# Supplementary Note: Mutations in a Minibinder Against a TetR-Family Regulator

The surface covered by the binder is a largely helical patch of a TetR-family transcriptional regulator from *Methanosarcina barkeri*, where hydrophobic side chains mix with charged and polar ones. The binder is a 70-residue, three-helix minibinder. All structures and all gains, losses and neutral results below are computational estimates, not measurements.

Target sequence: MYLYFRSGRFNLEDYENMDEAAKEILKLNHDKFLLTCDAIKSGIDEGSIRSNVDPVEMTIFLNLIVKGLTELHPDFNKVLEKRGITQHQFFVDAADFIHHMLMNPDKWIKNENNCVNRKIE

Starting design: MKKLKKIYKLLKKFLEIFKKDGDQLIINIYAMVKKFFEKKPKNLAIIILILFLDEIIKKYIKKEKKKKKK

This is the structural model for those sequences.
Amino acid sequence: MYLYFRSGRFNLEDYENMDEAAKEILKLNHDKFLLTCDAIKSGIDEGSIRSNVDPVEMTIFLNLIVKGLTELHPDFNKVLEKRGITQHQFFVDAADFIHHMLMNPDKWIKNENNCVNRKIE
Amino acid sequence: MKKLKKIYKLLKKFLEIFKKDGDQLIINIYAMVKKFFEKKPKNLAIIILILFLDEIIKKYIKKEKKKKKK
């Protein structure tokens, strides 16, 4: 809440005009750093996210990645297009990169039957 | 985890609304999380959505200002 009013992008008038669902999302955004840390901790507890990462450090890295995606320099977008990668595909690929950052290492190293069964050019 | 499920449901509802408006950033964000809606870890979809909250809110505010002009 406070950061939104301080940034000058959202003022008190904008807040008062929001419906109740939007106000609830704005409250969540106020705590989004802590909520992200909690989501990572929850995944570690479930065994779906690697346990050898610090949730705070990972949250910072993920925020840097997302900021880069939303503020991608147009020259880089041109480079990606020359490689046949649209911005849409780049976002999808970024999700895969983030997934691999959070996965248990055993799933990275596939020396199992899947490589034997798959025929690639 | 109950708190994260509530957040997920609310954010998914918001994305569905703004995806219909054809906003390219919202479409891209939706594509990022779509593959993880039913896949483990479900937390990945939630994490990605939370990371983009600022942009989702910005789109909502712009849409509400348009509605007031009509």
């Amino acid at each position: 809440m406070y950061l939104y009013f301080r940034s000058g992008r959202f003022n008190l008038e904008d807040y008062e005009n929001m419906d109740e669902a939007a106000k609830e999302i704005l409250k969540l955004n106020h705590d989004k750093f802590l909520l992200t840390c909690d989501a990572i901790k929850s995944g570690i507890d479930e065994g779906s996210i690697r346990s050898n990462v610090d949730p705070v450090e990972m949250t910072i890295f993920l925020n840097l990645i997302v900021k880069g995606l939303t503020e991608l320099h147009p020259d880089f977008n041109k480079v990606l297009e020359k490689r046949g990668i649209t911005q849409h595909q780049f976002f999808v690929d970024a999700a895969d990169f983030i997934h691999h950052m959070l996965m248990n290492p055993d799933k990275w190293i596939k020396n199992e039957n899947n490589c034997v069964n798959r025929k690639i050019e | 985890m109950k708190k994260l499920k509530k957040i997920y449901k609310l954010l998914k509802k918001f994305l569905e609304i703004f995806k219909k408006d054809g906003d390219q950033l919202i479409i891209n964000i939706y594509a990022m999380v779509k593959k993880f809606f039913e896949k483990k870890p479900k937390n990945l979809a939630i994490i990605i959505l939370i990371l983009f909250l600022d942009e989702i809110i910005k789109k909502y505010i712009k849409k509400e200002k348009k509605k007031k002009k009509k």

In the starting model, binder helix 1 lies against target residues such as Ala22, Ile25 and Leu28. Helix 2 meets His88, Phe91, Ala95 and His99 of the target, and helix 3 touches both groups. Charged target residues, among them Asp14, Lys32 and Asp96, punctuate the surface. The starting design serves as the first current lead, and each candidate is compared with the lead of its moment.

## 1. Glutamate in place of Ile50

Ile50, on binder helix 3, sits against target Lys32 and Leu35. The mutation puts a negatively charged side chain there.

The candidate is predicted to destabilize the complex, so the current lead stays. Glu50 still touches target Leu35 and hydrogen-bonds to Thr36, but several helix 1 contacts disappear. A likely reason is that a charged group is a poor partner for Leu35.

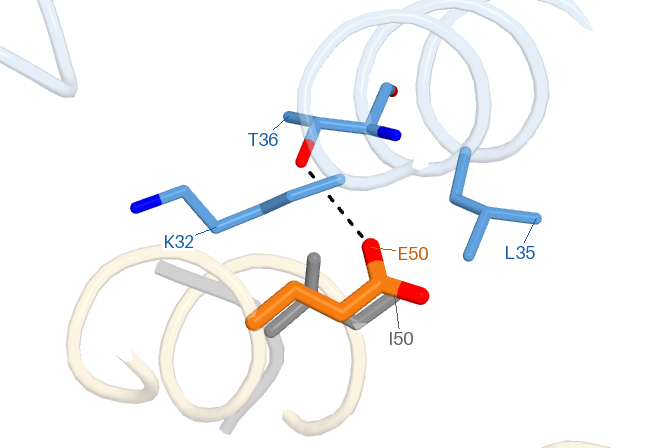
Close-up of glutamate (orange) in place of Ile50 (gray), with target Lys32, Leu35 and Thr36 in blue. In every panel, a dashed line is a polar contact in that particular model; a bond that most other predictions lack is treated as absent in the text.

## 2. Threonine in place of Asn28, tyrosine in place of Leu51, glutamine in place of Ile57

Asn28, on helix 2, touches target His88 and Phe91. On helix 3, Leu51 meets Leu62, Asn63 and Val66 of the target, while Ile57 meets Ile25, Leu26 and Asn29.

The calculation strongly disfavors this candidate, and the lead is unchanged. The model finds no reliable placement for the binder, so new contacts cannot be read. Polar glutamine probably suits the Ile25 and Leu26 surface poorly, but the three mutations cannot be separated.

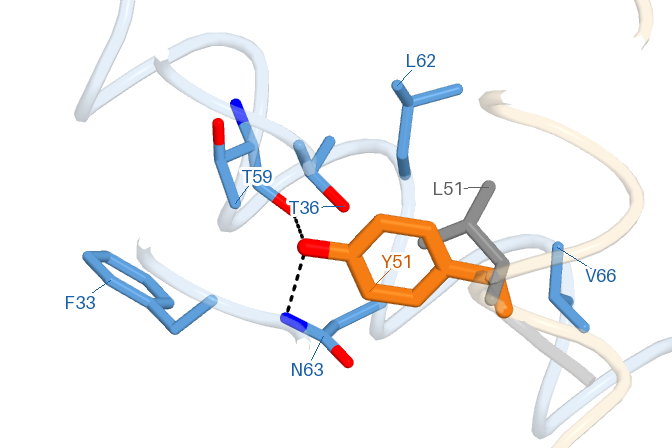
Close-up of tyrosine in place of Leu51, near target Leu62, Asn63 and Val66.

## 3. Threonine in place of Pro41, tyrosine in place of Ile48, phenylalanine in place of Tyr60

Pro41, in the loop before helix 3, touches target Ser48. Ile48 only grazes Ala95. Tyr60 rests on target Met18 and Ala22 and hydrogen-bonds to Asp19.

The predicted effect is strongly negative, and the candidate is set aside. Again the binder has no dependable position in the model. Phenylalanine cannot make tyrosine's hydroxyl hydrogen bonds, a possible contribution that the grouped mutations leave unproven.

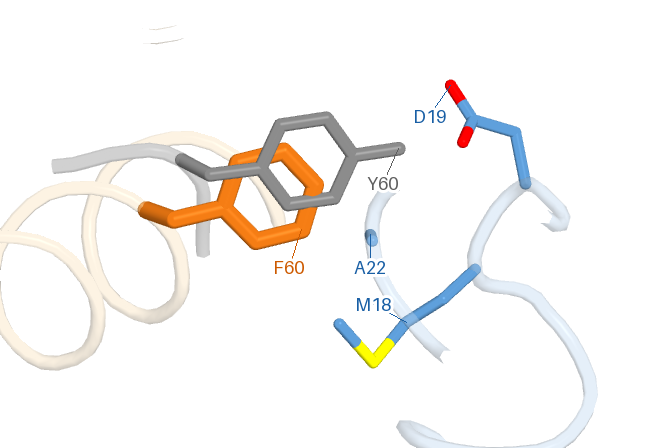
Close-up of phenylalanine in place of Tyr60, with target Met18, Asp19 and Ala22.

## 4. Serine in place of Pro41

Position 41 changes alone here. In the current lead, its proline touches target Ser48.

This candidate is predicted to stabilize the complex and becomes the current lead. Ser41 leaves target Ser48 and hydrogen-bonds to His99 instead. As the only mutation, it accounts for the predicted gain, and the new polar contact is a plausible reason.

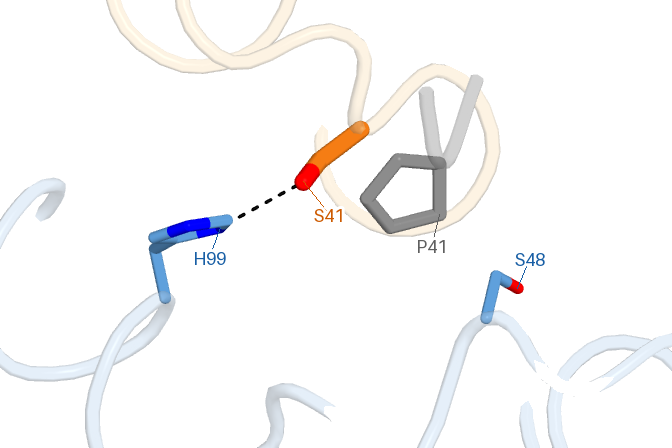
Close-up of serine in place of Pro41, with target Ser48 and His99.

## 5. Leucine in place of Phe36, arginine in place of Lys39, isoleucine in place of Asn43

Phe36, on helix 2, touches target Ala95, Ile98 and His99. Nearby, Lys39 forms a salt bridge with Asp96 and lies against His99. Asn43, on helix 3, hydrogen-bonds to target Glu46.

The predicted effect is positive, and all three mutations enter the current lead. Leu36 keeps Ala95 and His99, and Arg39 keeps both of its partners. Ile43 now touches target Ala39, Ser42 and Glu46. Its hydrophobic contact with Ala39 may help, though no single mutation can claim the gain.

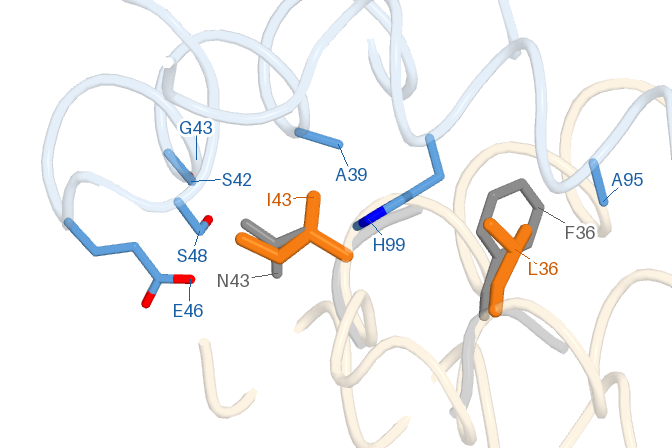
Close-up of leucine in place of Phe36 and isoleucine in place of Asn43, near target Ala39, Glu46, Ala95 and His99.

## 6. Leucine in place of Asn28, tyrosine in place of Ile43, lysine in place of Ile57

Asn28 touches target His88 and Phe91; Ile43 touches Ala39, Ser42 and Glu46; Ile57 touches Ile25, Leu26 and Asn29.

The candidate is disfavored by the calculation, and the lead holds. Leu28 adds target Gln87, while Tyr43 exchanges Ala39 for Gly43. Lys57 loses Ile25 but hydrogen-bonds to the backbone of Leu26. A charged side chain in this hydrophobic spot is one likely cost.

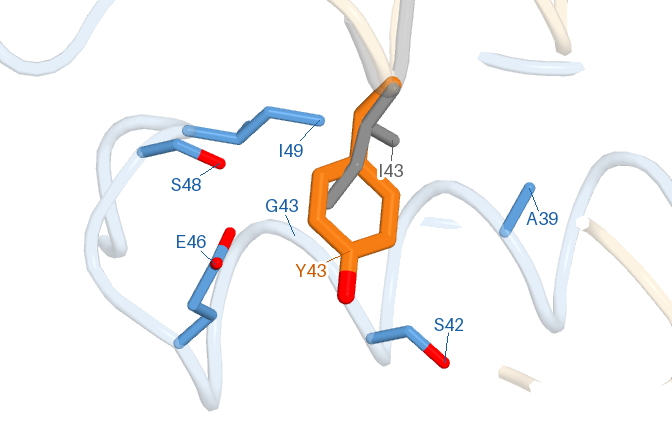
Close-up of tyrosine in place of Ile43, near target Ala39, Ser42, Gly43 and Glu46.

## 7. Isoleucine in place of Lys5, isoleucine in place of Leu10, leucine in place of Ile57

Lys5, on helix 1, has no steady target contact. Leu10, on the same helix, touches target Glu24 and Ile25. Ile57 keeps its place against Ile25, Leu26 and Asn29.

The predicted effect is neutral, so the lead does not change. Ile5 remains without a contact and Ile10 keeps both of its partners, while Leu57 touches target Phe10 and Leu26. The similar hydrophobic character at positions 10 and 57 may explain the small difference.

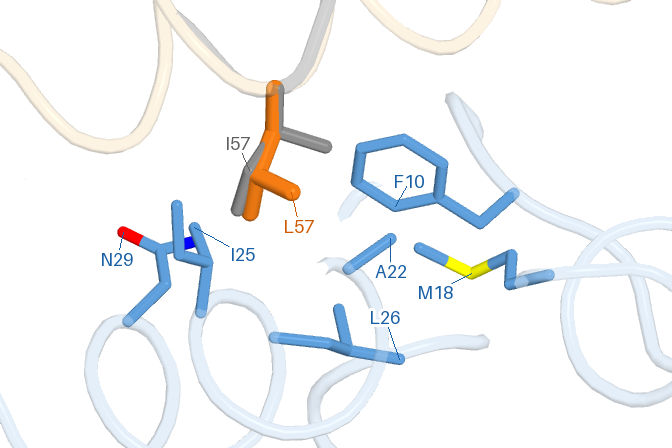
Close-up of leucine in place of Ile57, near target Phe10, Ile25, Leu26 and Asn29.

## 8. Tyrosine in place of Asn28, isoleucine in place of Met32, asparagine in place of Ile61

Asn28 contacts target His88 and Phe91. Met32, also on helix 2, meets Leu69, Phe91 and Ala95. Ile61, on helix 3, rests against Phe10.

The complex is predicted to be destabilized, and none of these mutations is kept. Tyr28 gains target Gln87, Ile32 loses Leu69, and Asn61 has no steady contact. Replacing hydrophobic Ile61 with a polar residue beside Phe10 is a plausible part of the loss.

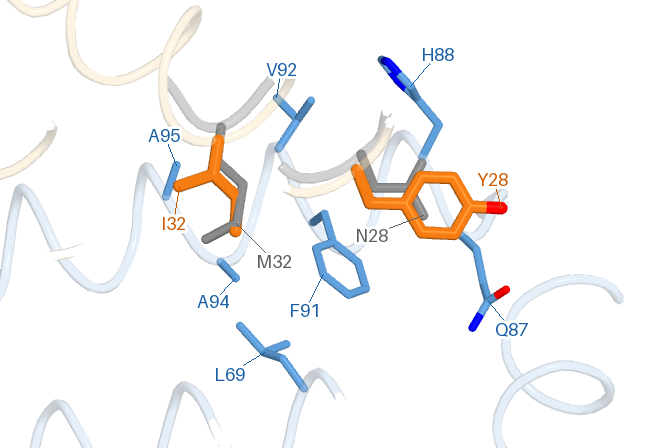
Close-up of tyrosine in place of Asn28 and isoleucine in place of Met32, near target Leu69, Gln87, His88 and Phe91.

## 9. Isoleucine in place of Leu10, leucine in place of Phe14, glycine in place of Leu49

Leu10 touches target Glu24 and Ile25, and Phe14, further along helix 1, covers Ala21, Ala22 and Ile25. Leu49, on helix 3, has no steady target contact.

The calculation disfavors the combination, leaving the lead in place. Ile10 retains only Glu24, Leu14 retains only Ile25, and Gly49 still touches nothing steadily. Leucine's smaller size probably leaves less surface covered than phenylalanine does, but the effects remain entangled.

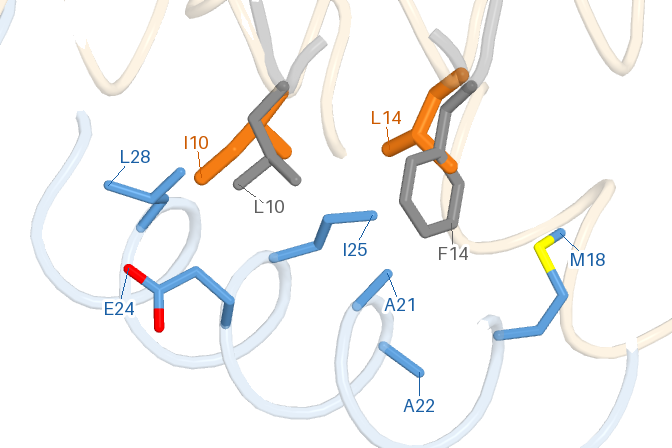
Close-up of isoleucine in place of Leu10 and leucine in place of Phe14, near target Ala21, Ala22, Glu24 and Ile25.

## 10. Methionine in place of Leu10, glutamate in place of Ile48, glutamine in place of Ile50

Leu10 touches target Glu24 and Ile25. Ile48 lightly approaches Val66 and Ile98, and Ile50 sits against Lys32 and Leu35.

This candidate is predicted to destabilize the complex strongly, and the lead remains. No trustworthy arrangement emerges from which to read contacts. Polar replacements for two hydrophobic helix 3 residues are a likely burden, though their shares are unknown.

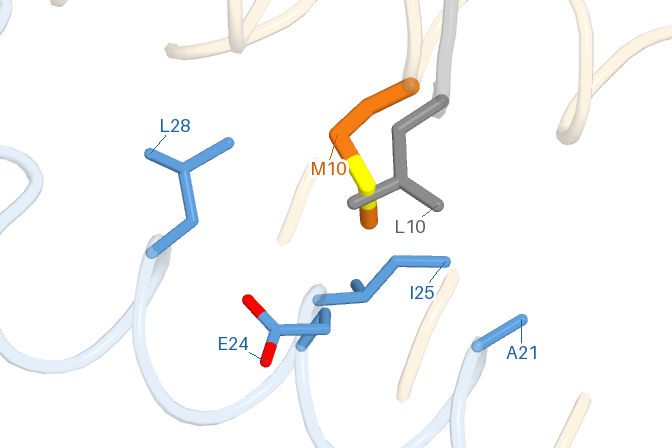
Close-up of methionine in place of Leu10, near target Ala21, Glu24, Ile25 and Leu28.

## 11. Valine in place of Leu4, tyrosine in place of Asp54, leucine in place of Ile57

Leu4, near the start of helix 1, touches target Ala39. Asp54, on helix 3, hydrogen-bonds to Asn29 and forms a salt bridge with Lys32. Ile57 touches Ile25, Leu26 and Asn29.

The predicted effect is negative, and the lead stands. The whole binder shifts: Val4 loses its contact, Tyr54 lies against target Leu28, Asp31 and Lys32, and Leu57 merely skims Leu28. Losing the negative charge opposite Lys32 may contribute.

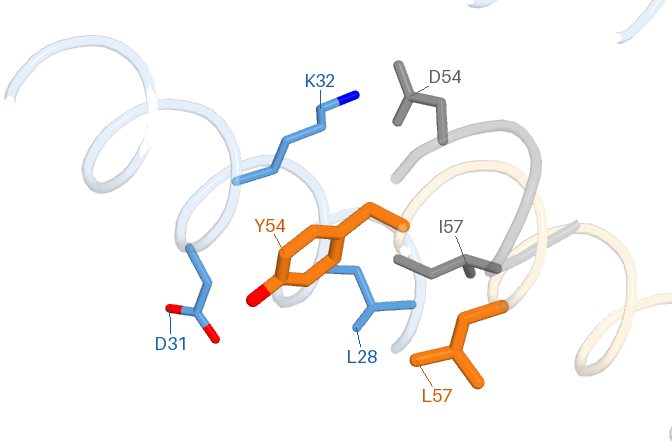
Close-up of tyrosine in place of Asp54 and leucine in place of Ile57, with the old binder laid onto the new pose near target Leu28, Asp31 and Lys32.

## 12. Aspartate in place of Tyr30, leucine in place of Ile57, glutamate in place of Lys58

Tyr30, on helix 2, and Lys58, on helix 3, have no steady target contacts in the current lead. Ile57 still touches target Ile25, Leu26 and Asn29.

The candidate is favored by the calculation, and its three mutations join the lead. Leu57 preserves all three contacts, Asp30 makes none, and Glu58 comes lightly near target Tyr4 and Arg9. Opposite charges at Glu58 and Arg9 may help, but the gain belongs to the group.

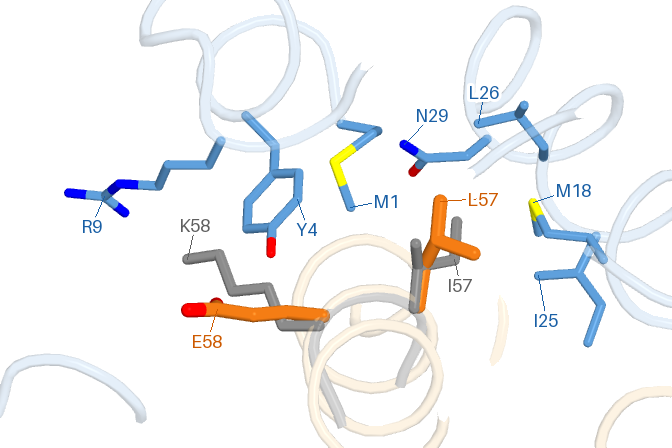
Close-up of leucine in place of Ile57 and glutamate in place of Lys58, near target Tyr4, Arg9, Ile25 and Leu26.

## 13. Phenylalanine in place of Leu36, tyrosine in place of Ile43, lysine in place of Tyr60

Leu36 touches target Ala95 and His99; Ile43 touches Ala39, Ser42 and Glu46; Tyr60 touches Met18 and Ala22.

The calculation sees essentially no change, so the lead is retained. Phe36 adds target Ile98, Tyr43 swaps Ala39 for Gly43, and Lys60 keeps only Ala22. Gains and losses may offset one another, but the contacts do not settle the matter.

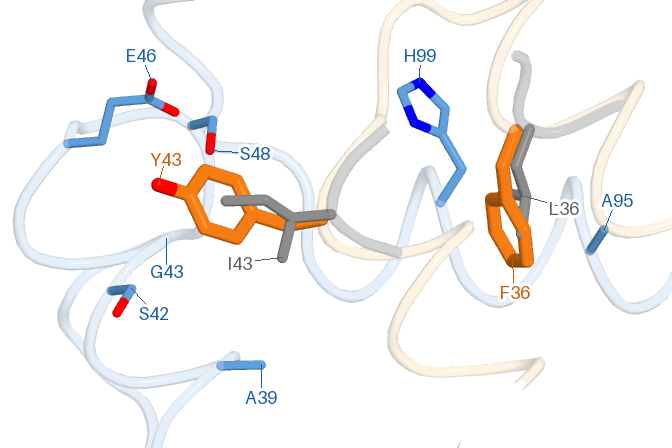
Close-up of phenylalanine in place of Leu36 and tyrosine in place of Ile43, near target Ala39, Glu46, Ala95 and His99.

## 14. Leucine in place of Ile7, lysine in place of Gln24, valine in place of Leu36

Ile7, on helix 1, touches target Leu28. Gln24, on helix 2, only brushes His88, and Leu36 touches Ala95 and His99.

The candidate is predicted to destabilize the complex and is not carried forward. Leu7 keeps target Leu28, but Lys24 has no steady contact and Val36 loses His99. The hydrogen bond from Ser41 to His99 also disappears. Valine's smaller size is a plausible, unisolated cause.

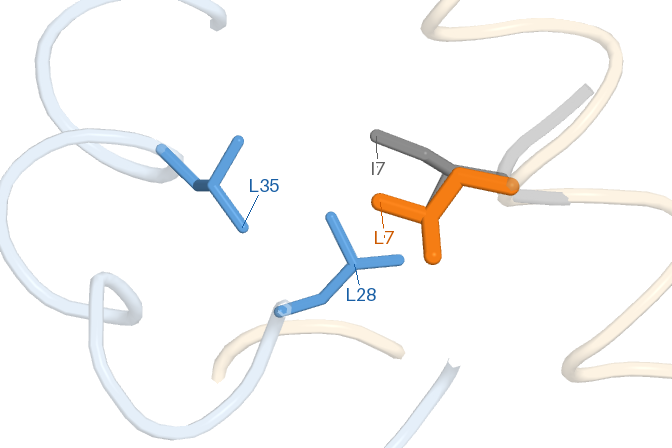
Close-up of leucine in place of Ile7, near target Leu28 and Leu35.

## 15. Methionine in place of Ile50

Ile50 is the only residue altered. In the lead it touches target Lys32 and Leu35.

The predicted effect is neutral, and isoleucine stays. Met50 keeps target Leu35 and exchanges Lys32 for Thr36. Both side chains are hydrophobic, which probably explains why the swap is tolerated.

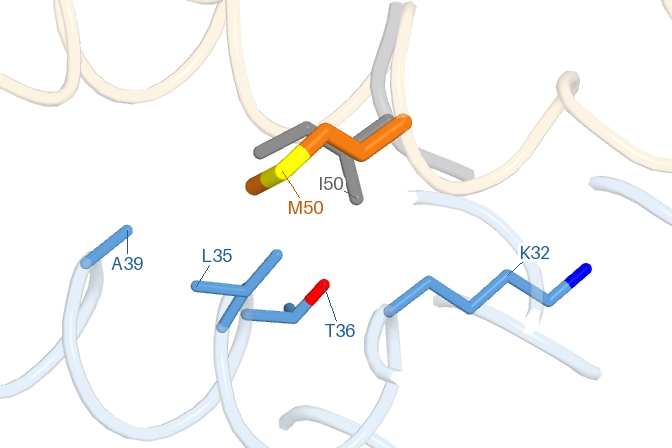
Close-up of methionine in place of Ile50, near target Lys32, Leu35 and Thr36.

## 16. Leucine in place of Glu55

Glu55, on helix 3, touches target Thr70. This single mutation removes its negative charge.

The calculation finds little difference, and the lead is unchanged. Leu55 still touches Thr70, which suggests that the charge matters little here.

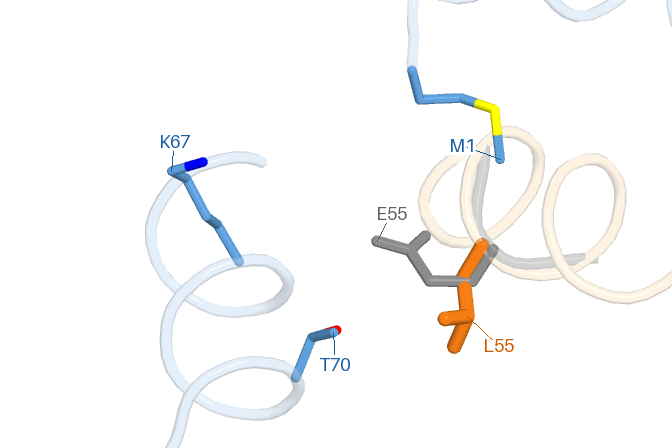
Close-up of leucine in place of Glu55, near target Met1, Lys67 and Thr70.

## Final design and lessons for this surface

The overall best is the candidate from section 12, predicted to be far more stable in complex than the starting design. It carries Asp30, Leu36, Arg39, Ser41, Ile43, Leu57 and Glu58.

Final design: MKKLKKIYKLLKKFLEIFKKDGDQLIINIDAMVKKLFERKSKILAIIILILFLDEILEKYIKKEKKKKKK

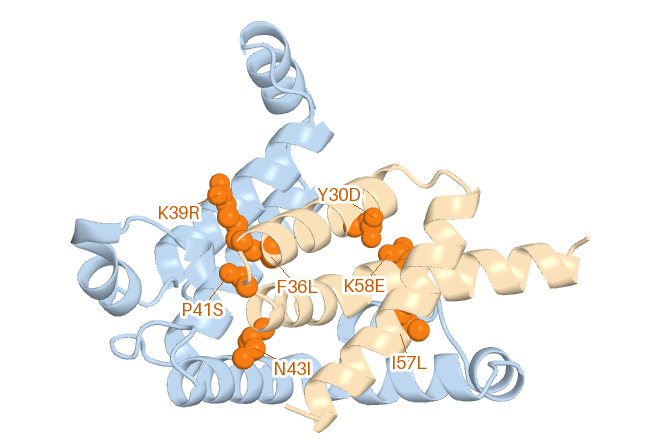
The whole final complex, with the target in pale blue, the binder in pale orange, and side chains that differ from the starting design as orange spheres.

The predictions favor a hydrophobic helix 3 face against this target. Position 50, beside target Leu35, accepts isoleucine or methionine; glutamate alone is unfavorable, and glutamine appears in a strongly unfavorable group. Position 57, facing target Ile25 and Leu26, suits isoleucine or leucine, whereas its lysine and glutamine variants occur only in losing groups. Leu51 and Ile61 also supply hydrophobic contacts, and their polar replacements fare poorly in company.

On helix 1, Leu10 and Phe14 cover the surface around target Ile25. Isoleucine at position 10 gives mixed results across groups, and shrinking Phe14 coincides with a loss. On helix 2, leucine at position 36 reaches target Ala95 and His99; phenylalanine looks tolerable, while valine belongs to a losing group. Asn28 is best left alone for now, since threonine, leucine and tyrosine all appear in unfavorable combinations.

Polar groups earn their place where they have a partner. Serine at position 41, near target His99, has the clearest support because it was tested alone. Threonine there appears only in a losing group. A positive charge at position 39 suits target Asp96, and Asp54 suits Lys32. Glutamate at position 58 may suit Arg9, though its effect is not isolated. Position 55 tolerates either glutamate or leucine. Positions 43 and 60 remain less certain: Ile43 arrives with a gain, but tyrosine there gives mixed results, as do the replacements for Tyr60. Above all, the predictions advise against placing charged or polar side chains against target Leu35 or the Ile25 and Leu26 surface.